Tuning a minibinder against a Lactobacillales PRD domain-containing protein

The target is a PRD domain-containing protein from Lactobacillales: MQVTMTATTMVRDILSIISKFFGIVFDEESLNYQRIITHLQFFAQRYLKGEGSDEQDEFLYALVQGKYPKAFHCVERINEYLRQTQKQEMGIAEQIYLTIHIQRVVSEKKRIQS

The starting minibinder is: SRHWSARQVRRMALLLMVVNDENEEVADIPADLLIQLEKGTLDQGSPDFKYMIAAYRAYMEAAGLGGELAEEEAEAEAAQ

A model of the two together, with the target as the first chain:
């Protein structure tokens, strides 16, 4: 019996990975959350069609890996999930984009005033 | 005059999002401007765009990437 993945299921699974990785509950009224959700829906549709970006950006990739190591590690977990379920990795451009925007969601919670 | 391609402004926006986070005093930069830049909807003749370009240039020069910046600017100039 084969499992068929939809874009909706993929987005939900990715959001679950993020929330569990950081131990957070998303604020669905947050603009940062709405922005990452919209992007993930677009990404999932392209990814399932096999339409990946082949853009390379070694400088920006190394920069986000060094600057946002926890967010970058979360993206690595998402990539592993995609390898296991779809046998296809995320492109470098998508990994950069998600690292930055995951960090912005996480930073928003920290800036809510401790 | 210069016209930056959609690819160039998208990368610039992503870099500026990272640079903005490096300085805790400016962590509150309006996300709307960065998103407009990323989507290519920020008018390249506007004061906001000129500010973003100046910030990008300063960072690239400080990071030792002036050669890459010169190539990007030449590409933007040739595109007009």
């Amino acid at each position: 019996m084969q499992v068929t993945m939809t874009a909706t299921t993929m987005v939900r699974d990715i959001l679950s990975i993020i929330s569990k990785f950081f131990g957070i509950v998303f604020d669905e009224e947050s603009l940062n959350y709405q922005r990452i959700i919209t992007h993930l829906q677009f990404f999932a549709q392209r990814y399932l069609k096999g339409e990946g970006s082949d853009e390379q950006d070694e400088f920006l990739y190394a920069l986000v890996q060094g600057k946002y190591p926890k967010a970058f590690h979360c993206v690595e977990r998402i990539n592993e999930y995609l390898r296991q379920t779809q046998k296809q990795e995320m492109g470098i451009a998508e990994q950069i984009y998600l690292t930055i925007h995951i960090q912005r969601v996480v930073s928003e919670k920290k800036r809510i005033q401790s | 005059s210069r016209h930056w391609s959609a690819r160039q402004v998208r990368r610039m926006a992503l870099l500026l999002m990272v640079v903005n986070d490096e300085n805790e005093e400016v962590a509150d930069i309006p996300a709307d401007l960065l998103i407009q830049l990323e989507k290519g909807t920020l008018d390249q003749g506007s004061p906001d765009f000129k500010y973003m370009i100046a910030a990008y240039r300063a960072y690239m020069e400080a990071a030792g990437l002036g050669g890459e910046l010169a190539e990007e600017e030449a590409e933007a100039e040739a595109a007009q």

All structures and binding effects here are predictions from modelled interfaces, not measurements.

The binder's Asp28 and Pro30, both in its second helix, make no steady contact with the target. Do p.Asp28Asn and p.Pro30Ala confer improved recognition? Yes, predicted recognition improves greatly, and this variant becomes the running best. Asn28 hydrogen-bonds to target Arg35 and Arg104, while Ala30 makes no lasting contact. The pose shifts, bringing binder Asp21 into a salt bridge with target Lys67 and binder Ala31 against Arg35, though some packing on the target's Lys67 and Phe59 is lost. Both the new bonds and the removal of a helix-straining proline could contribute.

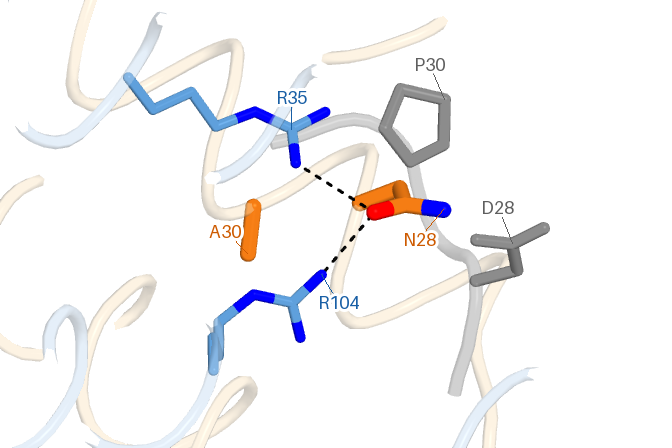
The p.Asp28Asn and p.Pro30Ala sites by target Arg35 and Arg104, with the old binder laid onto the new pose, old side chains gray, new ones orange and target residues blue. Throughout, dashed lines are the polar contacts of just the one model drawn; the text follows the consensus of the predictions, so the two can differ.

In the same helix, Glu24 forms salt bridges with target Arg104 and Arg111. Glu38 hydrogen-bonds to target His39, packs against it and Phe42, and pairs with Arg46. Does the p.Glu24Met, p.Glu38Asp variant show enhanced affinity over the running best? No, predicted affinity is diminished. Met24 finds no steady partner, and the shorter Asp38 keeps Phe42 and Arg46 but loses His39. Lost charge pairing and reduced reach are both plausible costs.

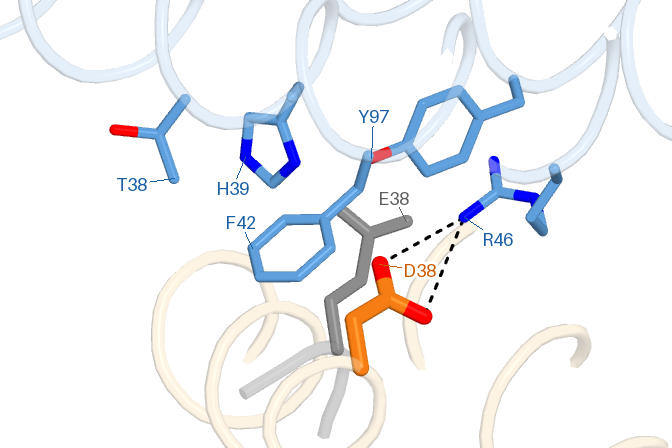
The p.Glu38Asp site with target His39, Phe42 and Arg46.

Binder Arg7, in the first helix, rests against target Glu55, and Leu34, in the second, against Tyr97. Will the target be bound less tightly after p.Arg7His and p.Leu34Arg? Yes, much less tightly, the model predicts. His7 loses touch, and Arg34 trades aromatic packing for hydrogen bonds to target His39 and His101, while binder Glu38 loses its own bond to His39. Those polar contacts may not repay the cost of burying a charge.

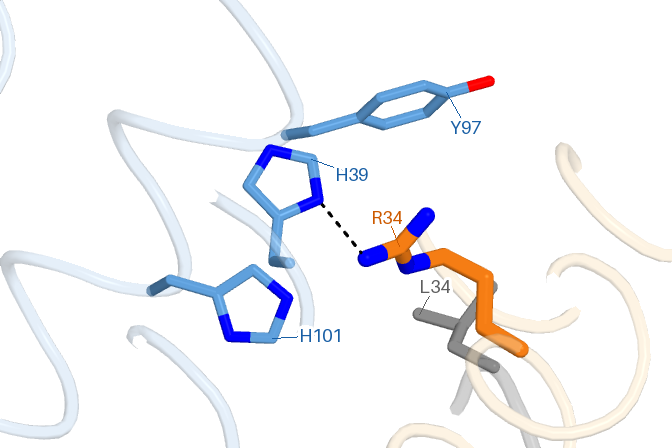
The p.Leu34Arg site with target His39, Tyr97 and His101.

On the first helix, Arg11 forms a salt bridge with target Asp57, and Leu14 lies against Tyr97 and Ile100. Do p.Arg11Lys and p.Leu14Gln, together with p.Glu24Asn at the glutamate facing Arg104 and Arg111, enhance binding? No, they sharply reduce predicted binding. Lys11 only grazes Asp57, Gln14 keeps just Ile100, and Asn24 has no steady contact. Binder Asp21 also lets go of target Lys67 and Tyr68, so the damage is probably spread across the interface.

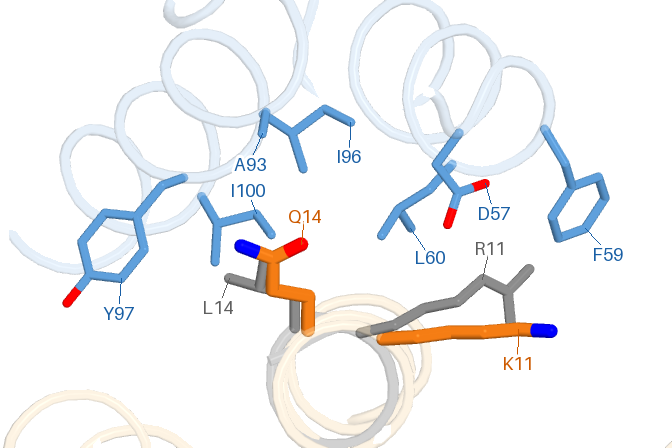
The p.Leu14Gln and p.Arg11Lys sites with target Asp57, Tyr97 and Ile100.

Do p.Leu34Tyr and p.Glu38Arg, replacing the leucine on target Tyr97 and the glutamate beside His39, Phe42 and Arg46, improve recognition? No, modelled recognition worsens greatly. Tyr34 packs against His39 and Tyr97, and Arg38 finds a salt bridge with target Glu94, but it also puts positive charge near Arg46. Turning that attraction into repulsion is a likely penalty.

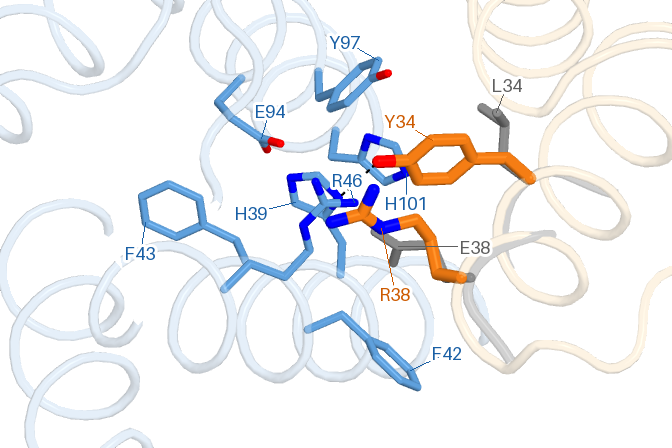
The p.Glu38Arg and p.Leu34Tyr sites with target His39, Arg46, Glu94 and Tyr97.

Binder Lys39, in the second helix, leans on target Phe42. Does a variant combining p.Lys39His with p.Arg11Leu, at the arginine paired with Asp57, show enhanced affinity? No, computed affinity is diminished. The binder's new His39 still meets Phe42 and Leu11 still touches Asp57, but leucine cannot form the salt bridge, which may explain the drop.

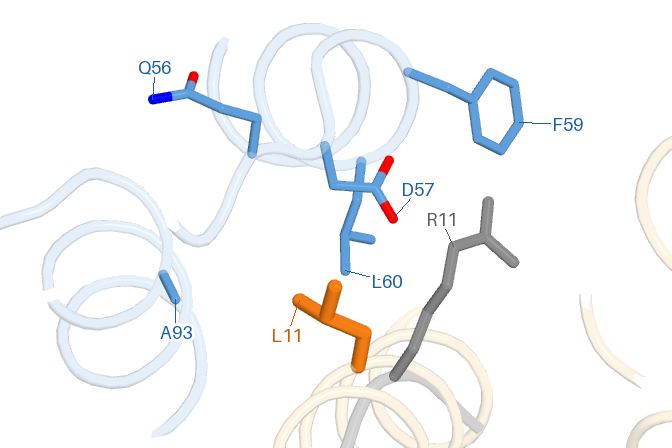
The p.Arg11Leu site with target Asp57, Phe59 and Leu60.

In the first helix, Leu15 brushes target Phe59, Leu60 and Leu63. Val18 nestles against Leu63, Tyr68 and Ile100, with a backbone hydrogen bond to Lys67. Will binding be looser after p.Leu15Trp and p.Val18Lys? Yes, it is predicted to be far looser. The model cannot place this variant with confidence, so its contacts are unknown. A bulky ring and a charge may simply fit this hydrophobic patch poorly.

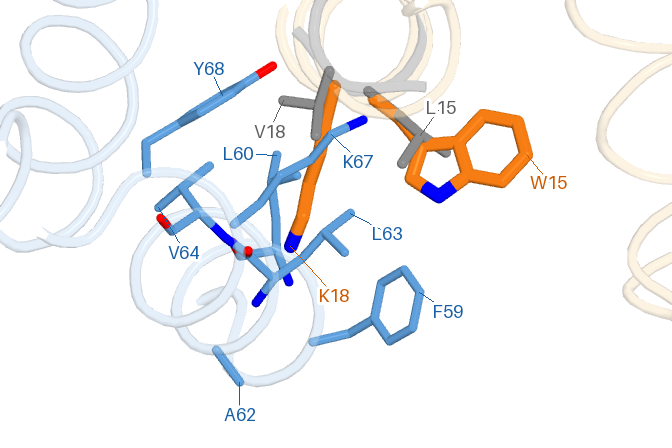
The p.Val18Lys and p.Leu15Trp variant laid onto the earlier pose, with target Phe59, Leu63, Lys67 and Tyr68.

Do p.Leu34Val and p.Glu38Asp, shortening the side chains that meet target Tyr97 and the His39, Phe42 and Arg46 cluster, enhance binding? No, they reduce predicted binding. Val34 still touches Tyr97, and this time Asp38 keeps the His39 hydrogen bond along with Phe42 and Arg46. It no longer packs on His39, however, and binder Met17 slips off target His101, suggesting a less snug fit.

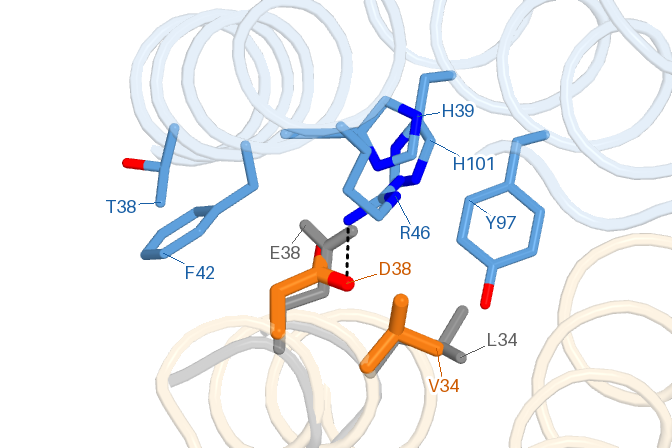
The p.Glu38Asp and p.Leu34Val sites with target His39, Phe42, Arg46 and Tyr97.

Binder Asn28 bonds to target Arg35 and Arg104, and Asp32, a helical turn away, forms a salt bridge with Arg35. Do p.Asn28Asp and p.Asp32Tyr improve recognition? No, predicted recognition worsens. The restored Asp28 pairs with both arginines, but Tyr32 only skims Arg35 and binder Glu38 loses its bond to target His39. The acid at position 32 may matter more than added charge at 28.

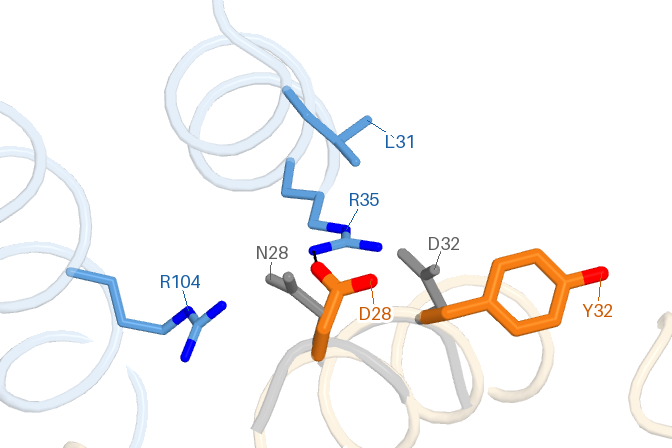
The p.Asn28Asp and p.Asp32Tyr sites with target Arg35 and Arg104.

Does the p.Asn28Ser, p.Asp32Leu variant, altering the same partners of target Arg35 and Arg104, show enhanced affinity? No, modelled affinity is diminished. Ser28 hardly reaches either arginine, and Leu32 makes no steady contact. These positive side chains seem to favor polar partners long enough to engage them.

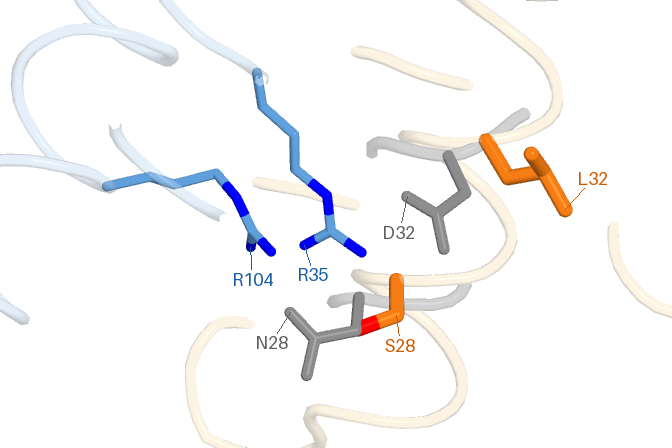
The p.Asn28Ser and p.Asp32Leu sites with target Arg35 and Arg104.

Binder Ile35 sits against target Arg35 and Thr38, between Leu34 on Tyr97 and Glu38 on His39, Phe42 and Arg46. Will the target be held less tightly after p.Leu34Phe, p.Ile35Tyr and p.Glu38Ile? Yes, far less tightly in the prediction. Phe34 adds contact with target His101 and Tyr35 keeps the old partners, but Ile38 retains only Phe42, and binder Asn28 loses its bond to Arg35. Extra bulk apparently cannot replace the polar links.

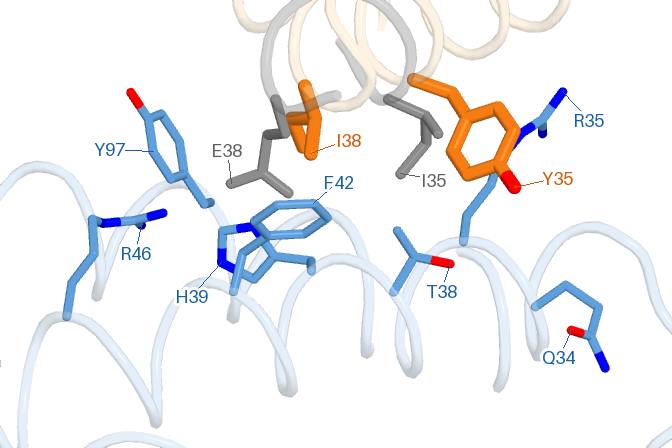
The p.Glu38Ile and p.Ile35Tyr sites with target Arg35, Thr38, His39, Phe42 and Arg46.

Ala27, in the second helix, only just reaches target Arg104. Does p.Ala27Ser, with p.Val18Lys at the valine against Leu63, Tyr68 and Ile100, enhance binding? No, the pair greatly reduces computed binding. Ser27 gains a hydrogen bond to Arg104, but Lys18 loses Ile100 and the backbone bond to target Lys67, and brings like charge close to that lysine. As both Lys18 variants fare badly, it is the likelier cause.

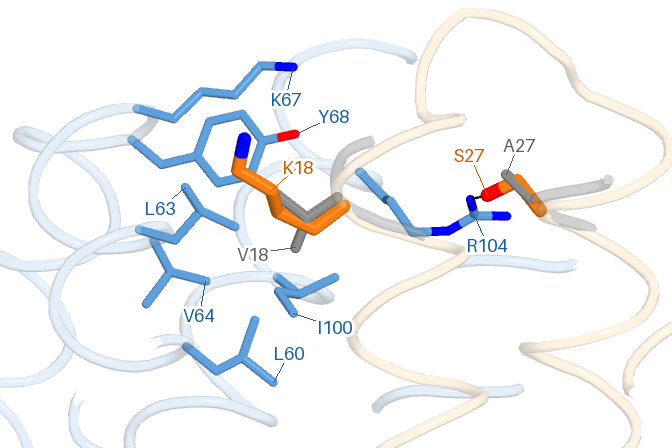
The p.Val18Lys and p.Ala27Ser sites with target Leu63, Lys67, Tyr68 and Arg104.

The first helix's Met17 lies across target Ile100, His101 and Arg104, while Asp21, in the following loop, pairs with Lys67 and hydrogen-bonds to Tyr68. Do p.Met17Tyr and p.Asp21Met improve recognition? No, predicted recognition is much worse. Tyr17 keeps the same neighbors, and Met21 spreads over Tyr68, Ile100, Gln103 and Arg104. That broader packing probably fails to offset the lost salt bridge and hydrogen bond.

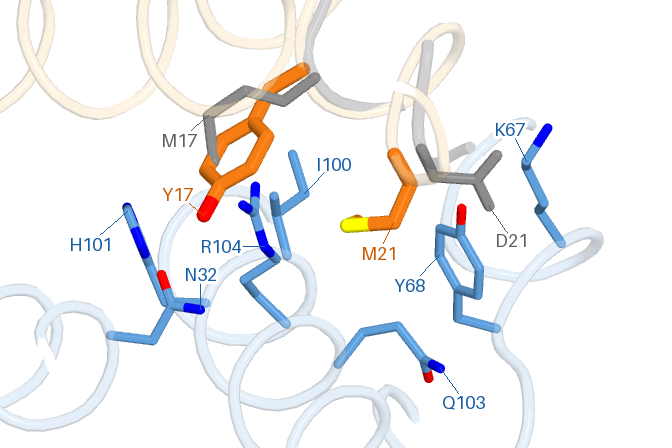
The p.Met17Tyr and p.Asp21Met sites with target Lys67, Tyr68, Ile100 and Arg104.

Binder Arg11 and Glu38 pair with target Asp57 and Arg46 respectively, whereas the loop's Glu22 has no steady partner. Does the p.Arg11Ile, p.Glu22Arg, p.Glu38Leu variant show enhanced affinity? No, predicted affinity falls steeply. Ile11 touches Asp57, Leu38 packs on target His39, Phe42 and Tyr97, and Arg22 stays unengaged. The missing salt bridges are the most likely explanation.

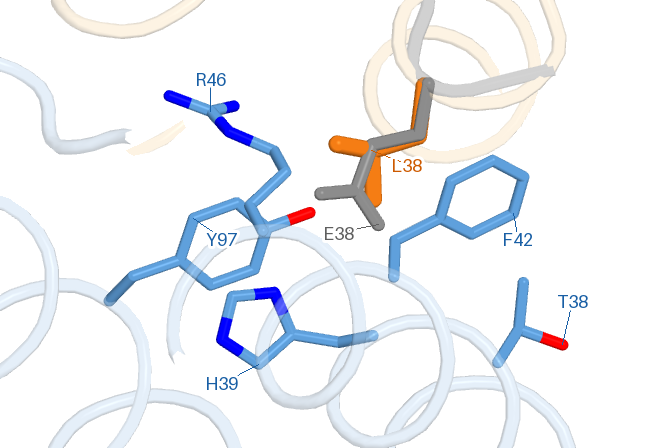
The p.Glu38Leu site with target His39, Phe42, Arg46 and Tyr97.

Val19, in the first helix, grazes target Lys67, Ala27 grazes Arg104, and Ile35 rests on Arg35 and Thr38. Will binding be looser after p.Val19Thr, p.Ala27Thr and p.Ile35Val? No, it is predicted to be tighter, and all three mutations carry forward into a new running best. Thr19 lightly touches target Leu63, Thr27 hydrogen-bonds to Arg104, and Val35 keeps Arg35 while leaving Thr38. The added hydrogen bond may help, though this step cannot separate the mutations' effects.

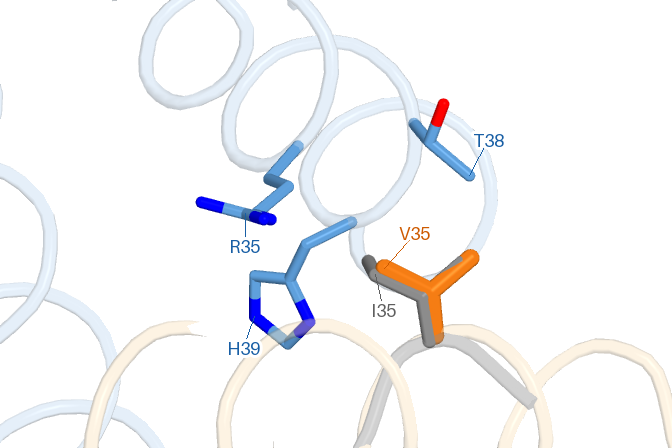
The p.Ile35Val site with target Arg35, Thr38 and His39.

Arg10, in the first helix, brushes target Tyr97, which binder Leu14 and Leu34 both pack against. Do p.Arg10Ser, p.Leu14Glu and p.Leu34Phe enhance binding? No, they reduce modelled binding. Ser10 loses contact, Phe34 stays on Tyr97, and Glu14, like Gln14 earlier, keeps only target Ile100. A polar side chain seems ill suited to this hydrophobic spot.

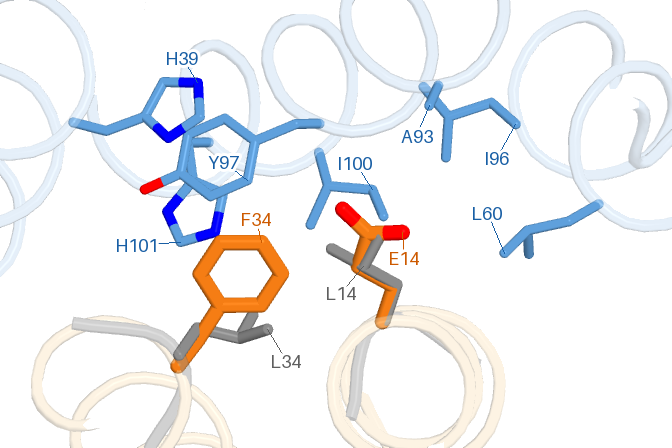
The p.Leu14Glu and p.Leu34Phe sites with target Tyr97, Ile100 and His101.

The best design overall carries p.Val19Thr, p.Ala27Thr, p.Asp28Asn, p.Pro30Ala and p.Ile35Val, and is predicted to bind far better than the start, with a confidently modelled interface: SRHWSARQVRRMALLLMVTNDENEEVTNIAADLLVQLEKGTLDQGSPDFKYMIAAYRAYMEAAGLGGELAEEEAEAEAAQ

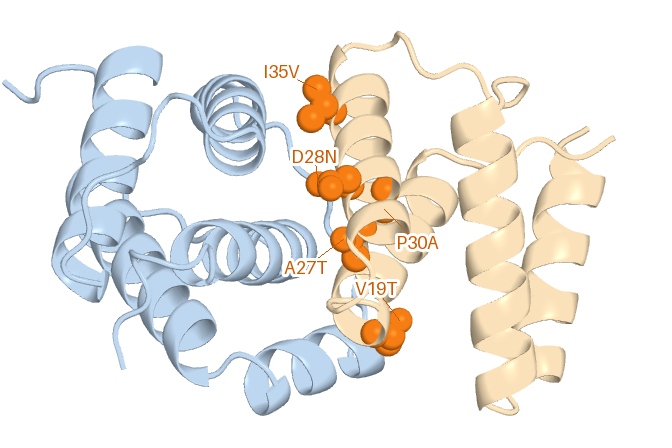
The whole final complex, with the target pale blue, the binder pale orange and side chains that differ from the start as orange spheres.

Because mutations always came in groups, each position's preference is an inference. The predictions favor a hydrophobic center, with binder Leu14, Met17, Val18 and Leu34 covering target Leu63, Tyr68, Tyr97, Ile100 and His101. Around it they favor matched charges: binder Arg7 and Arg11 facing Glu55 and Asp57, Asp21 facing Lys67, Asp32 facing Arg35, and a full-length Glu38 reaching His39, Phe42 and Arg46. Neutral hydrogen-bonding side chains at binder positions 27 and 28 suit target Arg104 and Arg35, with alanine rather than proline nearby at 30. They disfavor polar or charged residues at binder positions 14, 18 and 34, positive charge beside target Lys67 or Arg46, and trading salt bridges for hydrophobic bulk.